The target is transgelin-3 from scallops (Pectinidae), a member of a family of actin-associated proteins.

Target sequence: MSTRATKSGAAWSNEKKMEENYDREDAQGTPKHIINWINSVMSGEKDYVECKDTDWKSLCTFLRDGVILCKFINILLAKEEKPKVLFSKKCANSFAAMTNIENFNKGCETYGLAKEFSFQSGDLWELRKGPFYNVINCLHSLGFTANSKSYIPAYAGEITKYADRD

Starting minibinder, 66 residues: GLATAEELDAFFASLSPEEIERQILEFYERLEEEGVEALAAAFRAMGLDLEQTYRAMLRQYRRANQ

Predicted structure:
């Protein structure tokens, strides 16, 4: 953009667009499909407690410290006989949480997710709706990657529709 | 002062895959029990930056599992 916008103005505008992208996926049921899939994969894990709420803030909070995500990707990796990611199981601080999130993204790459779908640890840790779209986009794409590998239980999400784009 | 990323990489490259995994898991236990501030101070007293040391361990773990 050659028209000069302040950094705060441009960042604010981008975040609003990310929130719109989130709302588009939410209208398609994508976050609900994601959490249903995670719950299904994790159902055999000893201490797993399901996220029953499906609003963005509940989902973001549920995933925030990366522990569930690391356990989740390790189940997928094990099926492919690929190395597990290491992570902080108790996650007592933000350093541990952000490193867990980074390790999850590395696990996704190892599993076969295209690098373009990874997210930054702040996209999850900061509890902001706009950036959380990147997390949902990652998990949505991961679901299709797992389906392409015939993983069971299958991810039931639908391909993203861009009705407002063109 | 502090150990460089190159020195840390050389050190961790000398460890077996099992030893590097054990070091990372022990690091997480200490982080959870002592907290990040106390652990960082302990590492600094040994001439080590906490984050650089952790990342060197992770780099070696990933290499060992390729």

The site combines a target loop, running from Pro83 through Lys84 and Leu86 to Asn93, with a helical surface bearing Phe95, Thr99, Glu102, Asn103 and Lys106. The binder faces it mainly with helices 2 and 4. Every structure and outcome here comes from computation, not from an experiment. Each variant is compared with the parent sequence, meaning the best design up to that point.

## Glu32→Pro and Arg55→Glu

When introduced into this binder, Glu32→Pro and Arg55→Glu are predicted to impair binding severely. In the parent, Glu32 on helix 2 hydrogen-bonds to target Ser88 and the backbone of Lys89 and Lys90, while Arg55 on helix 4 forms a salt bridge with target Glu102. The variant has no reliable pose. Proline may distort its helix and glutamate may repel Glu102, but their effects cannot be separated.

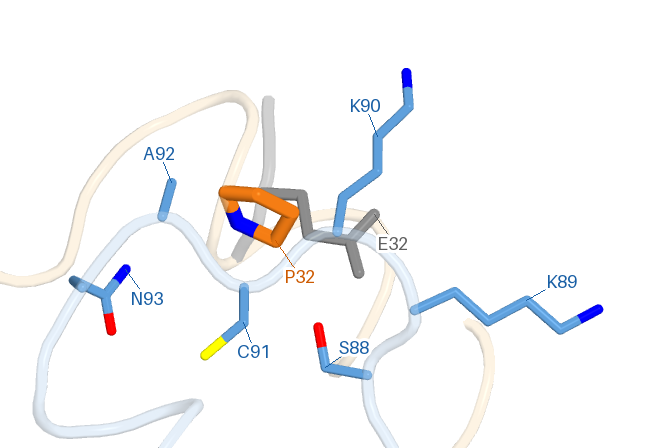
Glu32→Pro, with the old side chain gray, the new one orange, and target Ser88 through Asn93 blue. Dashes in these pictures mark polar contacts in a single prediction; a bond that most other predictions lack is treated as absent in the text.

## Tyr61→His

Engineered into the parent sequence, Tyr61→His greatly loosens predicted binding. Tyr61, on helix 4, lies against target Leu86 and hydrogen-bonds to the Lys84 backbone. The variant cannot be placed confidently; histidine may be too short to do both jobs.

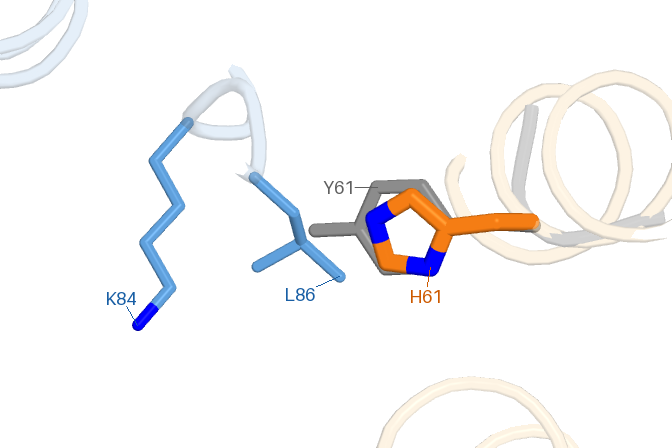
Tyr61→His beside target Lys84 and Leu86.

## Leu25→Phe

In the presence of Leu25→Phe, modelled binding appears diminished. Leu25, on helix 2, only grazes target Leu86, and the variant's placement is uncertain, so contacts explain little. A bulky ring might crowd its neighbours.

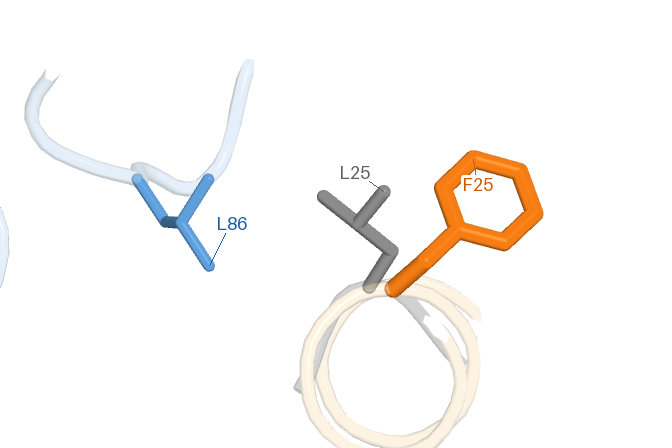
Leu25→Phe, laid onto the parent's pose, near target Leu86.

## Tyr28→Asn and Leu31→Gln

Let's talk about Tyr28→Asn with Leu31→Gln. The pair hurts predicted binding badly. From helix 2, Tyr28 covers target Leu86, Phe87 and Ser88 and hydrogen-bonds to Asn103, while binder Leu31 meets target Phe95 and Ala96. No dependable pose emerges, plausibly because two polar amides offer too little hydrophobic surface.

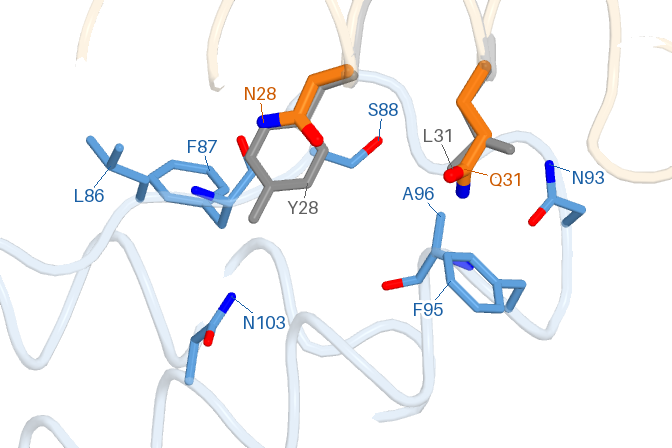
Tyr28→Asn and Leu31→Gln, laid onto the parent's pose, with target Leu86, Phe95 and Asn103.

## Ile24→Val

The predicted consequence of Ile24→Val is greatly weakened binding. Ile24, on helix 2, rests on target Leu86. Valine is just one carbon smaller, yet leaves the binder's position unresolved, suggesting that reach matters here.

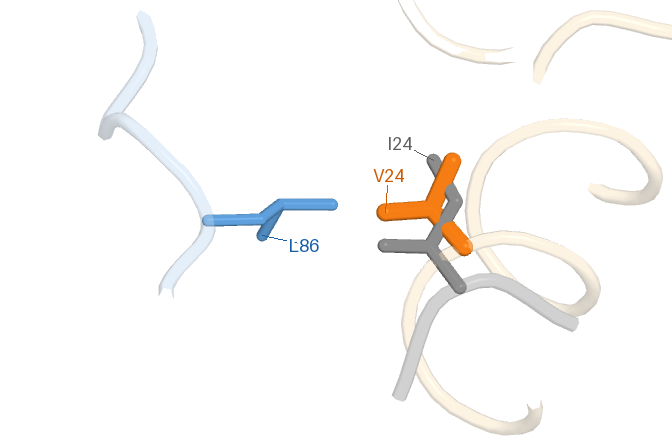
Ile24→Val beside target Leu86.

## Asn65→Ile

Asn65→Ile is flagged by the prediction as probably tighter than the parent. Near the end of helix 4, both residues touch target Pro83, whose nonpolar ring likely suits a hydrocarbon better than an amide. The gain comes although binder Glu21 loses its salt bridge to target Lys84, and Tyr61 its hydrogen bond to that residue's backbone. Ile65 is carried forward.

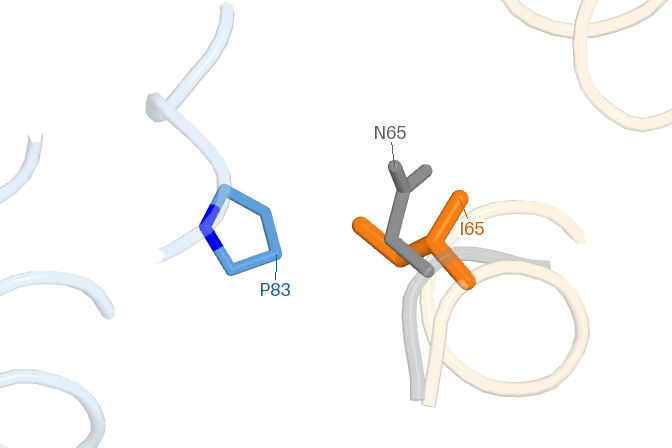
Asn65→Ile beside target Pro83.

## Tyr28→Phe and Leu31→Val

Introduced together, Tyr28→Phe and Leu31→Val sharply impair computed binding. Phenylalanine lacks the hydroxyl for bonding to target Asn103, and valine has less reach toward target Phe95. With no trustworthy pose, either or both could be responsible, but hydrophobicity alone seems insufficient.

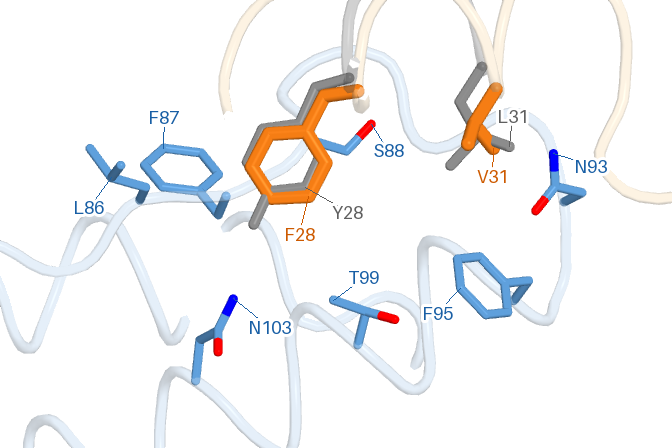
Tyr28→Phe and Leu31→Val with target Leu86, Phe95, Thr99 and Asn103.

## Ile24→Ala

Built into the parent sequence, Ile24→Ala is expected to loosen binding greatly. Alanine removes most of the side chain that meets target Leu86, and no clear pose is found. As with valine, the likely problem is unfilled space.

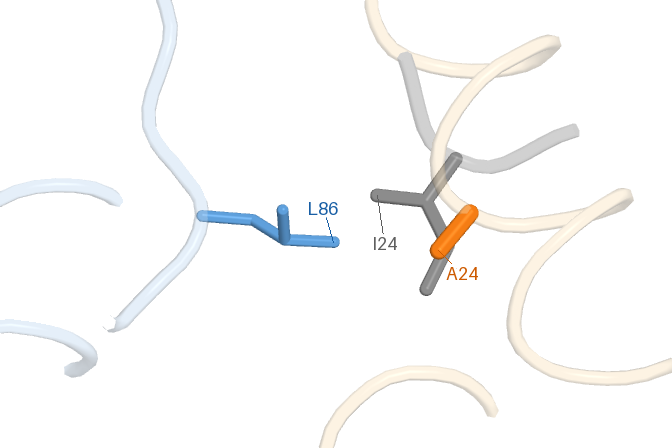
Ile24→Ala beside target Leu86.

## Leu58→Gln and Arg62→Trp

With Leu58→Gln and Arg62→Trp present, predicted binding appears enhanced. Both sit on helix 4. Leu58 only brushes target Asn103, and Gln58 is similarly marginal against Leu86 and Asn103. Trp62 gives up arginine's hydrogen bond to Asn103, keeps the contact with target Lys106 and adds Val85. Elsewhere, binder Tyr28 loses Leu86 but hydrogen-bonds to target Thr99, and binder Tyr54 reaches target Phe95.

The broad indole may help by spanning the target's loop and helix, though neither mutation is tested alone. Both join the parent sequence.

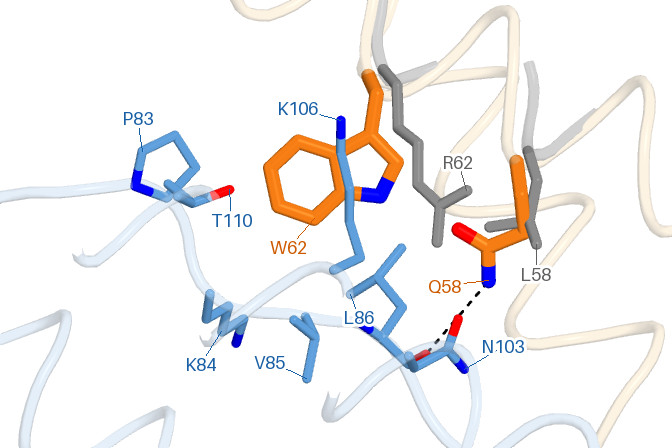
Leu58→Gln and Arg62→Trp with target Val85, Leu86, Asn103 and Lys106.

## Tyr28→Ile and Trp62→Thr

Consider Tyr28→Ile with Trp62→Thr. Predicted binding suffers heavily. Isoleucine cannot reproduce tyrosine's hydrogen bonds to target Thr99 and Asn103, and threonine is probably too small to span target Val85 and Lys106. The complex is too uncertain to show which loss matters more.

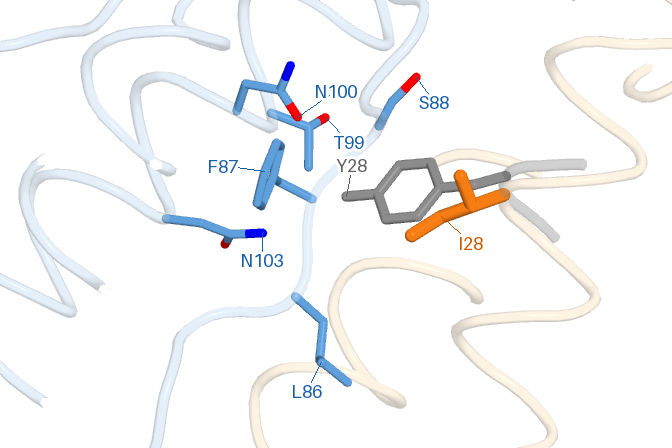
Tyr28→Ile with target Phe87, Ser88, Thr99 and Asn103.

## Ile65→Val

The computed consequence of Ile65→Val is greatly strengthened binding. Valine retains the contact with target Pro83, while target Lys84 regains its salt bridge with binder Glu21 and its backbone hydrogen bond with Tyr61, and now also touches Trp62. A smaller hydrophobic residue may let the loop settle closer while still complementing proline. Val65 is carried forward.

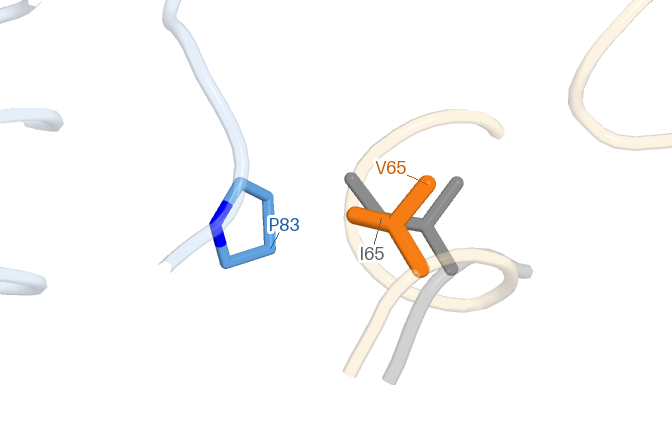
Ile65→Val beside target Pro83.

## Leu31→Lys

The prediction flags Leu31→Lys as probably far looser than the parent. Leu31 nestles against target Asn93, Phe95 and Ala96. The variant finds no convincing placement, perhaps because burying a charge on this largely nonpolar patch is costly.

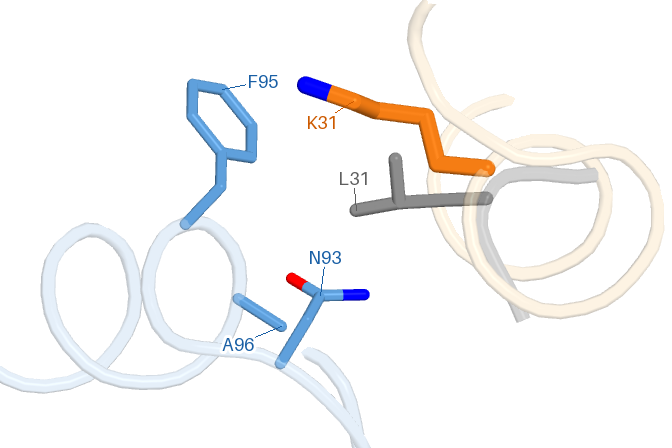
Leu31→Lys with target Asn93, Phe95 and Ala96.

## Glu21→Tyr

When introduced into this binder, Glu21→Tyr strongly impairs predicted binding. This helix 2 position still touches target Leu86, but the Lys84 salt bridge disappears, as does binder Tyr28's hydrogen bond to target Thr99. Lost charge pairing may be only part of the cause, since the Ile65 variant improves without that bridge.

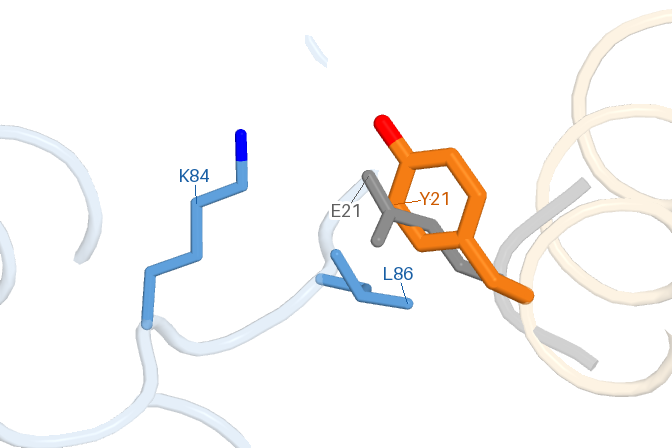
Glu21→Tyr with target Lys84 and Leu86.

## Tyr61→Glu

Engineered into the parent sequence, Tyr61→Glu loosens modelled binding drastically. Charged glutamate can neither donate a hydrogen bond to the target's Lys84 backbone nor lay a ring on Leu86. As with histidine, the pose is unresolved, suggesting that tyrosine's shape and hydroxyl suit this spot.

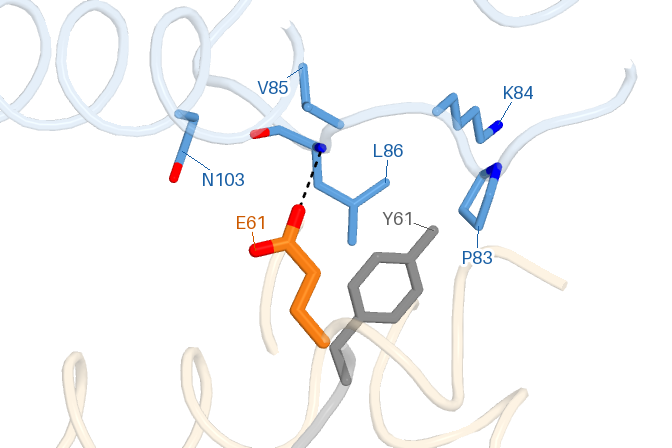
Tyr61→Glu with target Pro83 through Leu86 and Asn103.

## Glu32→Gln

In the presence of Glu32→Gln, predicted binding appears essentially unaffected. In this parent, Glu32 leans on target Lys90 and Ala92 without its initial hydrogen bonds. Glutamine keeps only Lys90, while binder Tyr28 picks up target Ala96. The charge seems dispensable, but the mutation is not adopted.

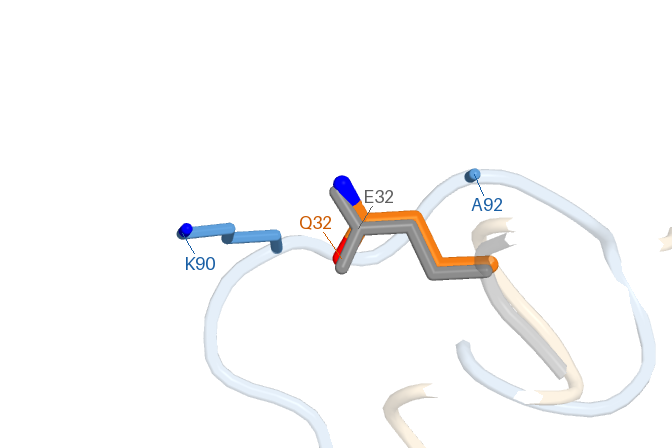
Glu32→Gln with target Lys90 and Ala92.

## Glu21→Asp and Ile24→Met

Let's turn to Glu21→Asp with Ile24→Met. The pair hurts predicted binding badly. Methionine still meets target Leu86, but aspartate scarcely reaches it and loses the Lys84 salt bridge. Binder Trp62 loses target Pro83 and Lys84, Gln58 switches its hydrogen bond from the target's Leu86 backbone to Asn103, and binder Tyr54 gains Phe95. This suggests a shift away from the loop, which either mutation could cause.

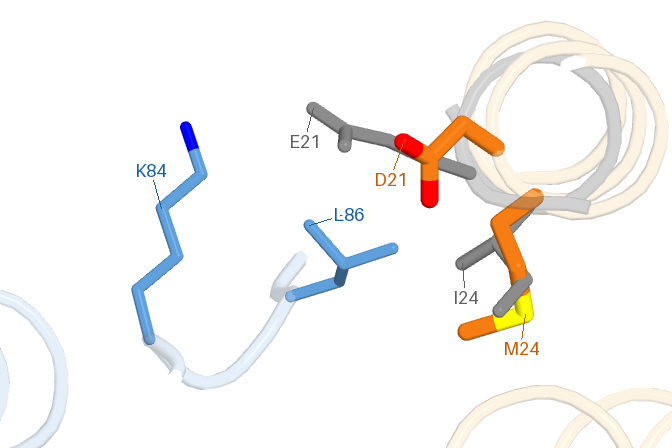
Glu21→Asp and Ile24→Met with target Lys84 and Leu86.

## What this target wants

The best design carries Leu58→Gln, Arg62→Trp and Asn65→Val. It has a confidently modelled interface and is predicted to bind far better than the start.

Final sequence: GLATAEELDAFFASLSPEEIERQILEFYERLEEEGVEALAAAFRAMGLDLEQTYRAMQRQYWRAVQ

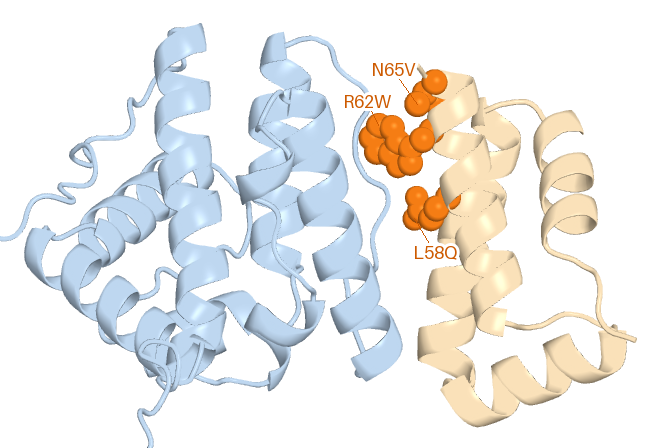
The final complex, with the target pale blue, the binder pale orange, and binder Gln58, Trp62 and Val65 as orange spheres.

Along the target loop, the predictions favor a long acidic side chain at binder position 21 for Lys84, isoleucine at 24 against Leu86, tyrosine at 61 for both Leu86 and the Lys84 backbone, and a compact valine at 65 against Pro83. They also favor Gln58 and Trp62 as a pair, with the amide bonding to the Leu86 backbone and the indole bridging loop and helix.

Toward the target helix, they favor leucine at binder position 31 against Phe95, and support keeping Tyr28 for Thr99 and Asn103 and Arg55 for Glu102, although neither is mutated alone. Binder Phe27, Val36 and Glu51 also contact Phe95, and Tyr54 bonds to Asn103, but these remain untested. Position 32 tolerates glutamine.

The predictions argue against shortening Ile24, placing phenylalanine at 25 or lysine at 31, replacing Glu21 or Tyr61, and combining a helical proline at 32 with charge reversal at 55.